What shapes an antibody interface with POX18

The target is the oleate-induced peroxisomal protein POX18 from the yeast Candida maltosa. The site is a mostly helical surface with adjoining loops, where methionine and alanine side chains lie among polar and charged groups.

Target sequence: SVEVDGFNASPLFKELHEGLADKSKAEEAVKAVNAVIVITLKNKEGKEQSWVLDLKKAGTLAKVDGAAPKGDVQLILKDVDFVKLANNKVNGQKLFMNGKLKVKGNMMKATAIESVFKKLDPRPKL

Starting antibody Fv: VH: QITLKESGPTLVKPTQTLTLTCTFSGFPLTTSLIAVSWIRQPPGKALEWLALIFGNDYKRNNPSLKSRLTVTKDTSKNQVVLTMTNMDPVDTATYYCARYHNPKSLDYWGQGTLVTVSS VL: DIQMTQSPSSLSTSVGDRVTITCRASQGIGESLAWYQQKPGKAPKLLIYEASTLQSGVASRFSGSGSGTDFTFTISSLQPEDVATYFCQQQYNVPLTFGQGTKLEIK

The two are predicted to dock like this:
Amino acid sequence: SVEVDGFNASPLFKELHEGLADKSKAEEAVKAVNAVIVITLKNKEGKEQSWVLDLKKAGTLAKVDGAAPKGDVQLILKDVDFVKLANNKVNGQKLFMNGKLKVKGNMMKATAIESVFKKLDPRPKL
Amino acid sequence: QITLKESGPTLVKPTQTLTLTCTFSGFPLTTSLIAVSWIRQPPGKALEWLALIFGNDYKRNNPSLKSRLTVTKDTSKNQVVLTMTNMDPVDTATYYCARYHNPKSLDYWGQGTLVTVSS
Amino acid sequence: DIQMTQSPSSLSTSVGDRVTITCRASQGIGESLAWYQQKPGKAPKLLIYEASTLQSGVASRFSGSGSGTDFTFTISSLQPEDVATYFCQQQYNVPLTFGQGTKLEIK
């Protein structure tokens, strides 16, 4: 399971995980991104949780149990800000410039995440 | 068919502001996977990346040029505009615009325009 | 900034020969490297991205390999139309940076 109690991002991760179960969508995402993306969120209680979005080989999303792997790029931000980013309520440029999004590793690969959300999350965005 | 074309002045005096327009066709500039980038090449020298702007307005400038660069887009006209202030003779170069596609890098280029900075 | 060091700076060889050009990054960039061909008076043309992936429409005699800091570009059998300057470019982080180029000539 990719859902974690206490994280507002859980429904999004569920949708991404289900979207990647479609082999054709997973292969398209791998081709478009070609990177392992680690997403580390902090919720309002101060709990940290990481997920690995493997869009380099496997085309999968997994919850991290234990220490987060290195990945090609790591995105570090608050749970609520990640949900806003995924729902197109704020863009990554604004979060990065305001210090709300840390990016470690391959900065150019980080720009692809918003397109991944648009392709794999069928939920309406207001 | 993807095309990009640079336009603007070919001769600029020192201290003036250079404005170049990239007019593109064959692709939309609307997603976070596609950007238009500016690159220059002084005669006989290496390429230097200047700036880029993605379809979702994510943008970056080369920090070696600091606040001299501004990049903007007008998606209704399929145009990206580069503004470079305080031009100097060392800025004489061929200026290119190119499409950046993640992960393909700079996959389509304009023909370039030579800008000479001379009094 | 990530510096790209390219070798050799020039190369003169015969039609049909195998050509090898190397590129070294000042830090690890994974596979995030592109190769370009530039003929005099023309814009660069993308040949290879992500170290080893051939761009659509590019002849199969061109290839690339490597990861991390060390990368190789190969022309398996040089053709007369391959006379050009070749550049590597890292696609890992901004500023995007290029090698100084390798001028390839036919003897």

Antibody residues are marked HC for the heavy chain or LC for the light chain, and unmarked residues belong to the target. Numbering runs sequentially along each chain and follows no antibody scheme. All structures and binding effects here are computed, and only experiments could confirm them. Each variant is made from, and compared with, the best design so far, called the incumbent.

1. What does HC R60->F do in CDR-H2? The modelled interface improves greatly, and this variant becomes the incumbent. Arginine hydrogen-bonds to target Q93 and rests against F96, whereas phenylalanine lies against T111. Nearby, HC Y58 gains contact with G92. A plausible reading is that a rigid, nonpolar ring suits this spot better than a flexible, charged side chain that is costly to remove from water.

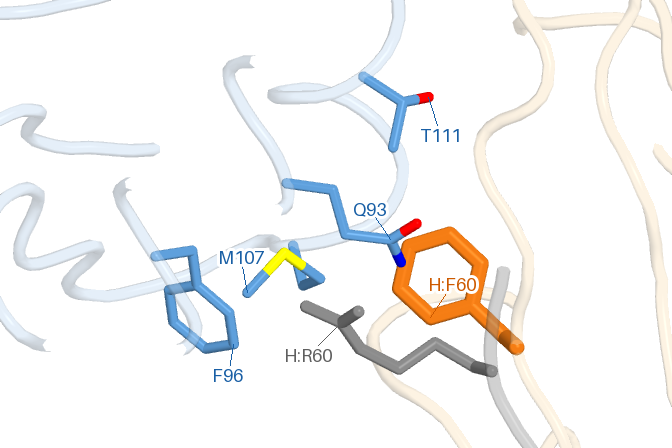
HC R60->F is shown with the old side chain in gray, the new one in orange, and target Q93, F96, M107 and T111 in blue. These views use one predicted model apiece and draw its polar contacts as dashes; only those that persist from model to model count as bonds in the text.

2. How does HC N56->S fare in the same loop? It is expected to reduce affinity, so the incumbent stays. Asparagine hydrogen-bonds to target E114, while the shorter serine only grazes E114 and N91. The cost may come from giving up a polar contact with nothing to take its place.

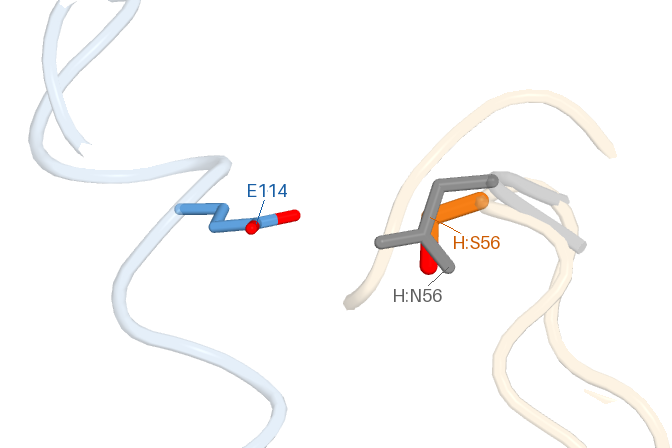
HC N56->S is shown beside target E114.

3. Does LC N93->R, in CDR-L3, make a difference? Predicted affinity is essentially unchanged, and the replacement is not kept. Asparagine only skims target M107 and M108, while arginine leans on M107 and hydrogen-bonds to the G105 backbone. HC F54 loses its contact with M108, however, so gains and losses may cancel.

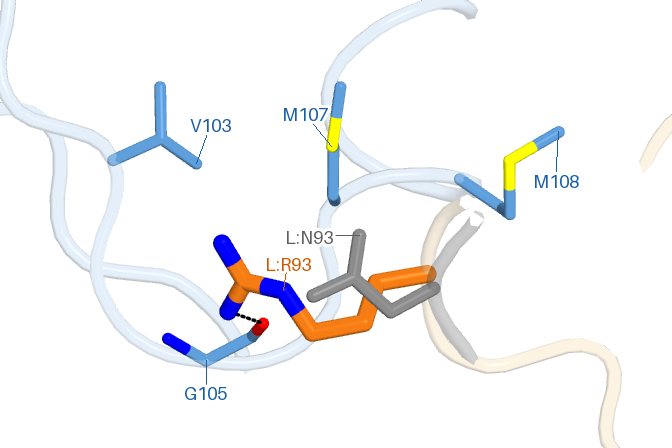
LC N93->R is shown with target V103, G105, M107 and M108.

4. What follows from HC S32->L in CDR-H1? The modelled interface deteriorates, and serine stays. Its hydroxyl hydrogen-bonds to the backbone of target T111 and S115 and to the S115 side chain. Leucine touches E114, S115 and K118 but has no polar group to reproduce those bonds, and the bond from HC N56 to E114 also disappears. Bulk seems a poor substitute for a close polar fit against this helix.

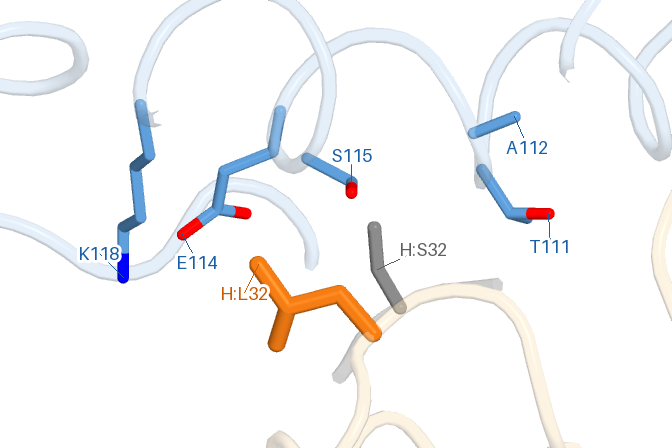
HC S32->L is shown with target T111, A112, E114, S115 and K118.

5. What happens with HC P103->T / HC D107->H in CDR-H3? The pair is expected to help slightly and is carried forward. Proline rests on target A32, whereas threonine hydrogen-bonds to the A32 and V33 backbone and to K109, and touches N34. HC position 107 has no lasting target contact before or after. The new bonds offer an explanation, but this variant alone cannot divide the credit.

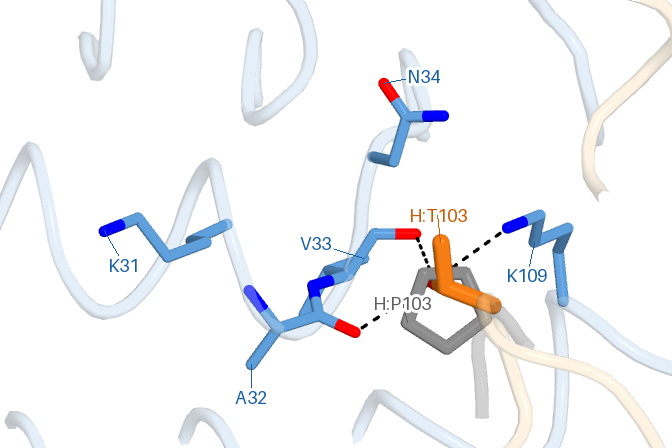
HC P103->T is shown with target K31, A32, V33, N34 and K109.

6. How does HC L33->S, in CDR-H1, compare with the incumbent? It is expected to hurt and is dropped. Leucine lies against target A112 and S115. Serine trades that packing for hydrogen bonds to S115, while HC N102 and LC L96 lose contacts with M108. The added bonds apparently do not repay the loss of nonpolar cover.

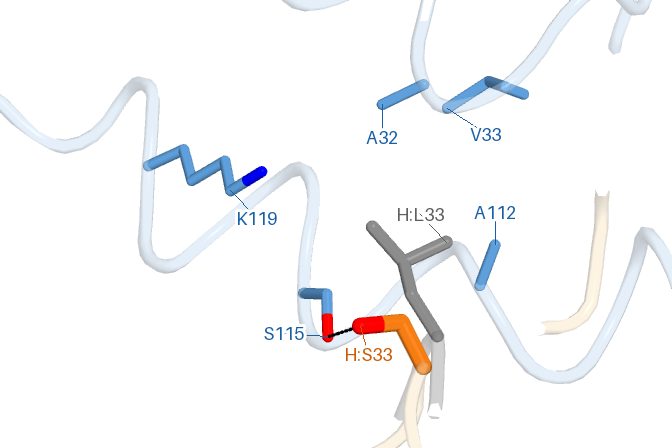
HC L33->S is shown with target A32, V33, A112, S115 and K119.

7. What is the effect of HC N102->I in CDR-H3? It is expected to enhance affinity, and the variant takes over as the incumbent. Asparagine hydrogen-bonds to target T111 and the M108 backbone. Isoleucine gives up those bonds, settles against A112 and bonds to K109 through its own backbone. The methyl group of A112 probably favors a hydrophobic neighbor.

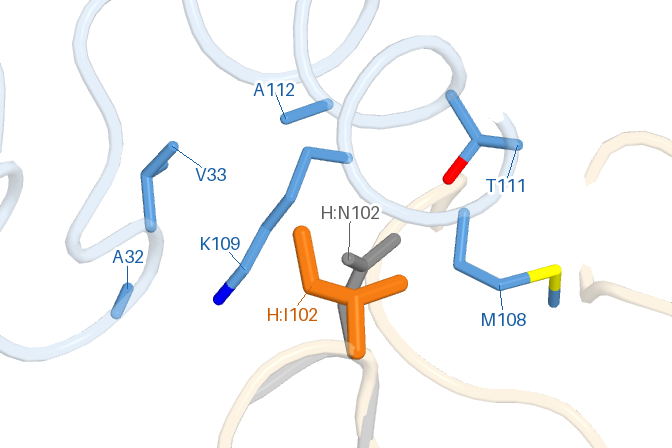
HC N102->I is shown with target M108, K109, T111 and A112.

8. Where does HC Y58->N / HC T103->P lead? The modelled interface deteriorates sharply, and neither replacement is kept. In CDR-H2, tyrosine spreads across target G92, Q93, T111 and E114, hydrogen-bonding to E114 and the G92 backbone. Asparagine touches Q93 and bonds to N91. Proline, lacking a hydroxyl, loses threonine's bonds to A32, V33 and K109 and simply rests on A32. Either change could contribute.

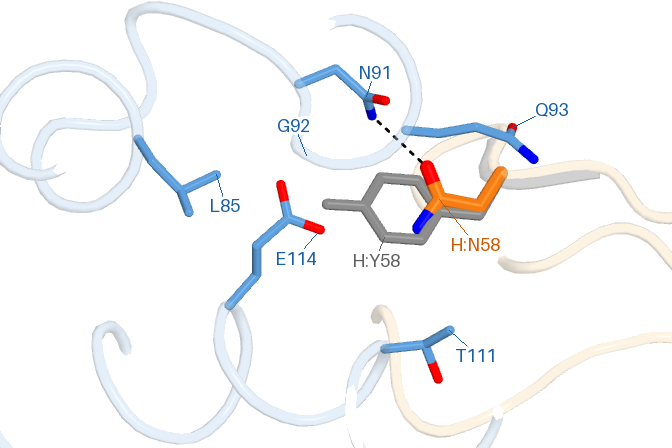
HC Y58->N is shown with target N91, G92, Q93, T111 and E114.

9. What does HC T103->P do alone? It is expected to reduce affinity, though less than the preceding pair, and threonine stays. Proline touches target A32 and N34, but the bonds to K109 and the A32 and V33 backbone are gone. HC H101 also loses contact with A32. Because HC H107 is still present, this reversal shows that threonine matters in its own right in the model, probably through its hydrogen bonds.

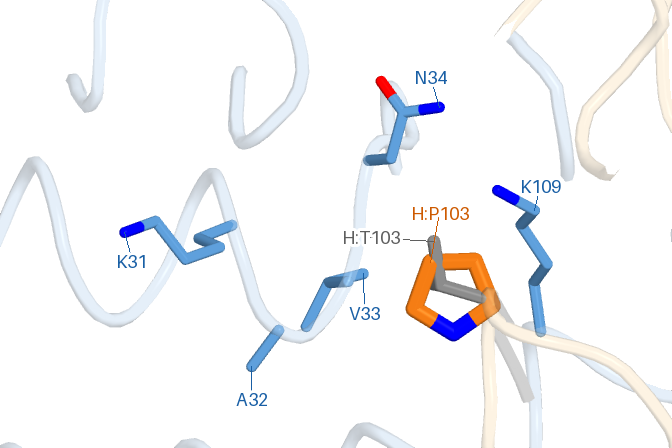
HC T103->P is shown with target K31, A32, V33, N34 and K109.

10. What comes of HC T31->Q / LC E31->Q, in the first CDR of each chain? The modelled interface holds level, and the incumbent remains. HC T31 only brushes target S115, while the longer glutamine reaches K119 with a hydrogen bond. LC position 31 stays at the fringe of K56. Neighboring HC S32 loses some of its bonding to S115, which may offset the gain.

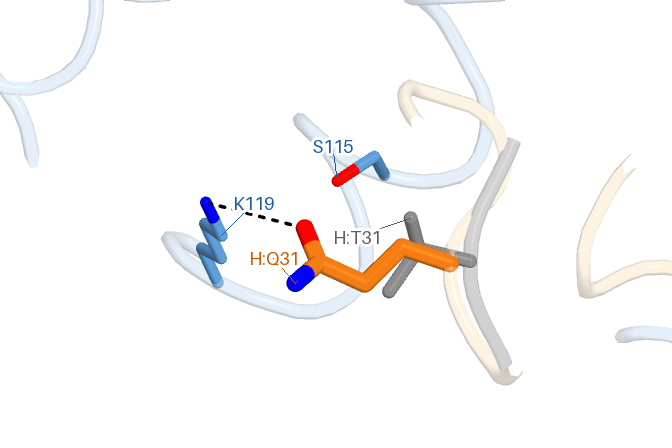
HC T31->Q is shown with target S115 and K119.

11. How does the design respond to HC L33->M / HC T103->W? The pair is expected to hurt badly and is discarded. Methionine keeps leucine's contacts with target A112 and S115 and extends to A32 and V33. Tryptophan lies against N34 with none of threonine's hydrogen bonds, and HC I102 loses its backbone bond to K109. Lost polar contacts and extra bulk near A32 are plausible causes, though the two replacements are not tested separately.

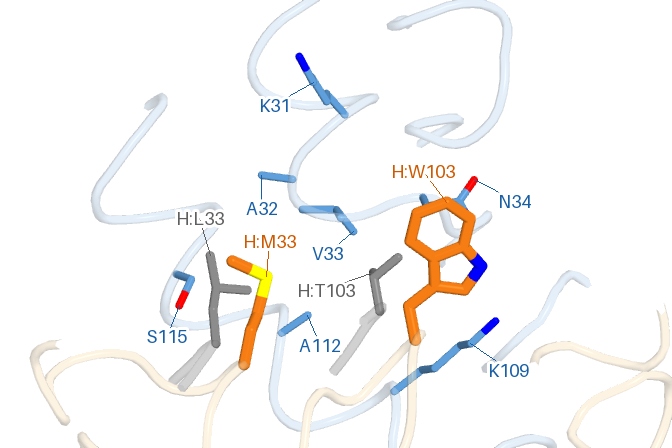
HC L33->M / HC T103->W is shown with target A32, V33, N34, K109, A112 and S115.

12. What about HC T31->D / HC Y58->N? Little change in affinity is expected, and the pair is not adopted. Aspartate exchanges a marginal contact with target S115 for a salt bridge to K119. Asparagine covers less surface than tyrosine but still touches Q93 and hydrogen-bonds to N91 and E114. Either the salt bridge compensates for the missing ring, or the ring matters less than its broad contact suggests.

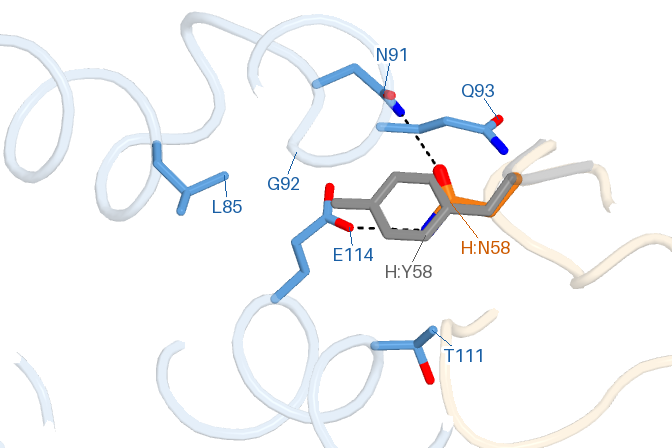
HC Y58->N is shown among target L85, N91, G92, Q93, T111 and E114.

13. What does HC Y58->T do by itself? The modelled interface is about as good as before, and the incumbent keeps tyrosine. Threonine retains contact with target Q93 but gives up G92, T111 and E114. The ring therefore appears dispensable, a reminder that a residue can touch much of the target without being essential.

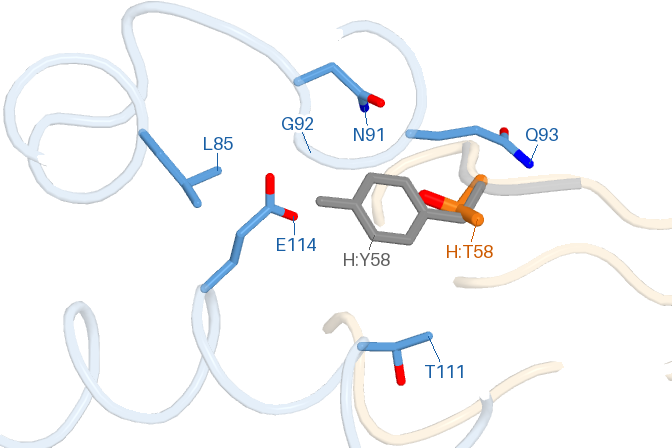
HC Y58->T is shown with target N91, G92, Q93, T111 and E114.

14. How does LC Q91->W play out in CDR-L3? It is expected to reduce affinity and is set aside. Both side chains make only glancing contact with target N106 and M108, so their direct contacts do not explain the result. The large ring may disturb the neighboring heavy chain, since HC F54 loses M108, and HC H101 and HC T103 lose interactions with A32.

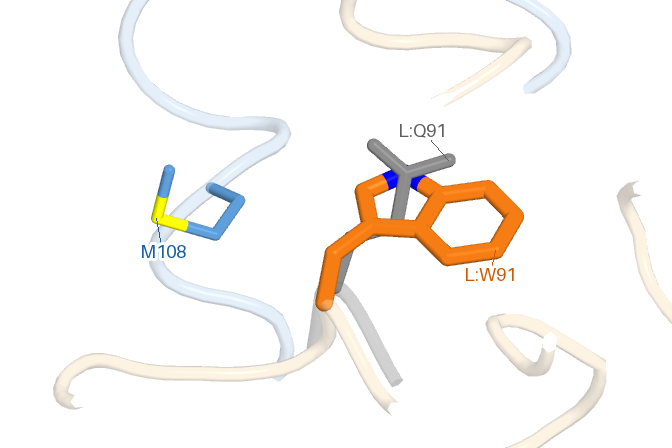
LC Q91->W is shown beside target M108.

15. What results from LC E31->D / LC V94->W? The predicted effect is roughly neutral, and neither is retained. Aspartate turns a faint contact with target K56 into a salt bridge. Valine scarcely reaches M108, while tryptophan lies across F96, M107 and M108. HC F54 loses M108 at the same time, so the new contacts may partly be an exchange for an existing one.

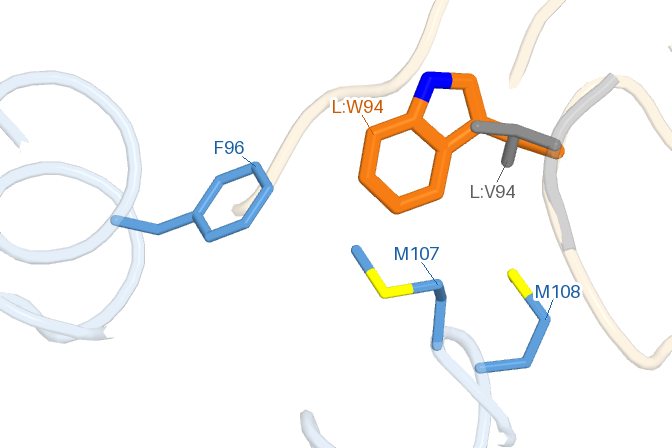
LC V94->W is shown with target F96, M107 and M108.

16. How does HC L33->I / HC I102->N fare? The modelled interface deteriorates, leaving the incumbent in place. HC I33 adds target A32 and V33 to leucine's contacts with A112 and S115. HC N102 keeps the backbone bond to K109 but loses A112, and HC T103 loses its bond to A32. This agrees with the preference for isoleucine at HC position 102 in variant 7, although the other replacement may share the blame.

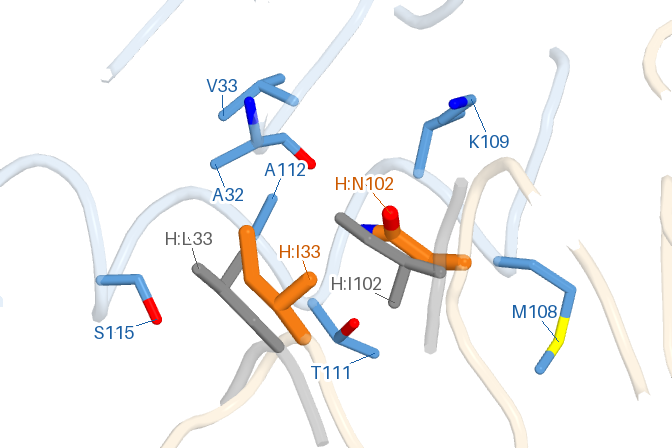
HC L33->I / HC I102->N is shown with target A32, V33, K109, A112 and S115.

17. What is the consequence of HC S32->H? It is expected to hurt, so serine is retained. Histidine touches and hydrogen-bonds to target E114 in place of serine's network with T111 and S115. HC N56 loses its own bond to E114, and HC Y58 loses packing there. As with leucine, a larger side chain seems unable to match serine's close approach to the helix backbone.

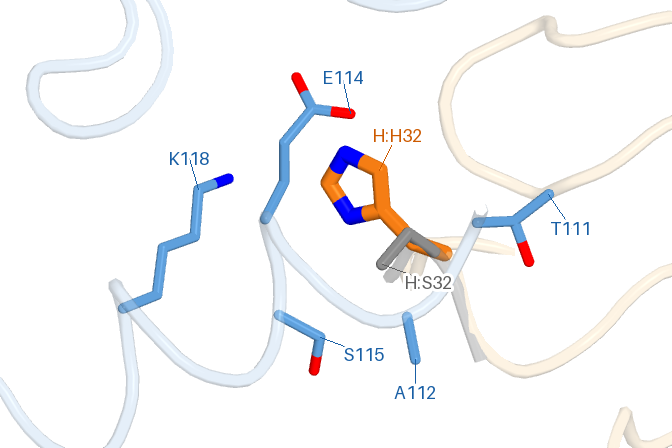
HC S32->H is shown with target T111, A112, E114, S115 and K118.

18. Does LC Y92->L, in CDR-L3, alter the outcome? Predicted affinity stays about the same, and the incumbent stands. Leucine, like tyrosine, rests against target G105 and N106 and keeps the main-chain hydrogen bond with the M107 backbone. That bond does not involve the side chain, which probably helps explain the tolerance.

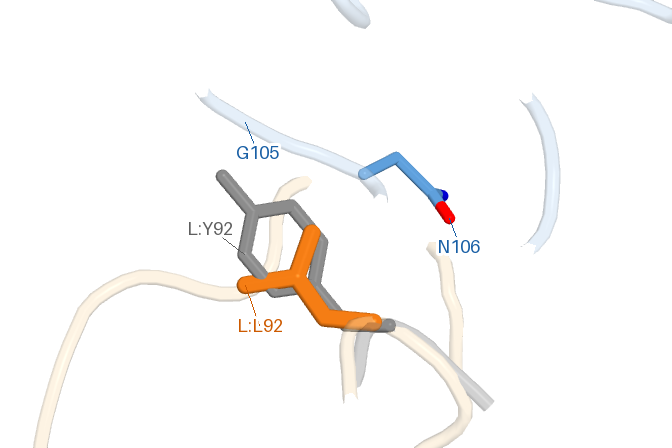
LC Y92->L is shown with target G105 and N106.

19. What does HC N56->K / LC Q91->L bring? The modelled interface shows little net change, and the pair is not carried forward. Lysine gives up asparagine's bond to target E114 and sits near the like charges of K118 and K125, but gains a backbone hydrogen bond to N91. Leucine, like glutamine, hardly meets N106 and M108. The N91 bond and a new contact between HC F60 and M108 may balance the drawbacks.

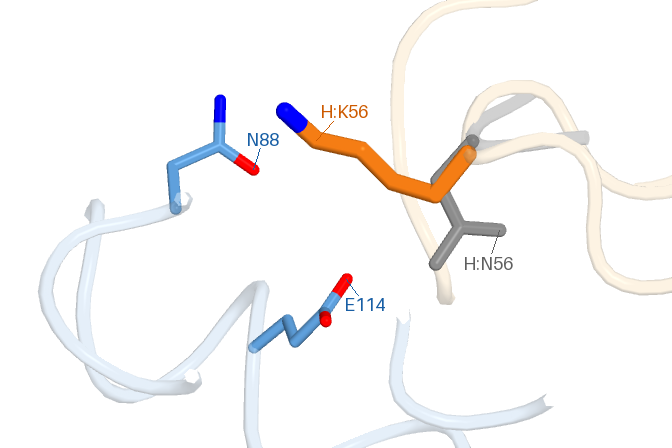
HC N56->K is shown with target N88 and E114.

The best design overall is variant 7, which carries HC R60->F / HC N102->I / HC P103->T / HC D107->H. Its interface is modelled with confidence and is predicted to be far better than that of the starting antibody.

Final antibody Fv: VH: QITLKESGPTLVKPTQTLTLTCTFSGFPLTTSLIAVSWIRQPPGKALEWLALIFGNDYKFNNPSLKSRLTVTKDTSKNQVVLTMTNMDPVDTATYYCARYHITKSLHYWGQGTLVTVSS VL: DIQMTQSPSSLSTSVGDRVTITCRASQGIGESLAWYQQKPGKAPKLLIYEASTLQSGVASRFSGSGSGTDFTFTISSLQPEDVATYFCQQQYNVPLTFGQGTKLEIK

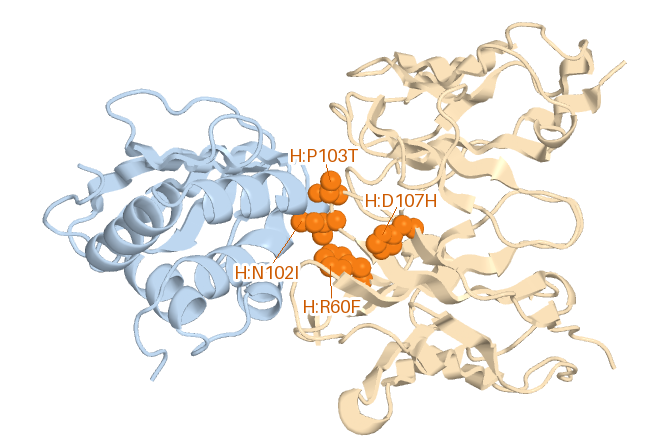
The final complex is shown with the target in pale blue, the antibody in pale orange, and the side chains that differ from the start as orange spheres.

Against POX18, the predictions favor a heavy chain that combines nonpolar packing with small, well-placed hydroxyl groups. Phenylalanine at HC position 60, against target T111, gives the largest gain, and isoleucine at HC 102 and leucine at HC 33 cover A112. Serine at HC 32 bonds to the T111 and S115 backbone, while threonine at HC 103 bonds to the A32 and V33 backbone and to K109. At HC 56, asparagine reaches E114 and is preferred to serine.

Around these positions, HC L52, HC F54, HC Y100 and LC L96 enclose target M108, and LC E50 pairs with K109, although no variant tests them. HC 58 and LC 92 accept some smaller side chains, and extra contacts from HC 31 or from LC 31, 93 and 94 bring no net predicted gain in the variants tried. The predictions argue against bulk at HC 32, serine at HC 33, asparagine at HC 102, loss of the hydroxyl at HC 103, and tryptophan at LC 91.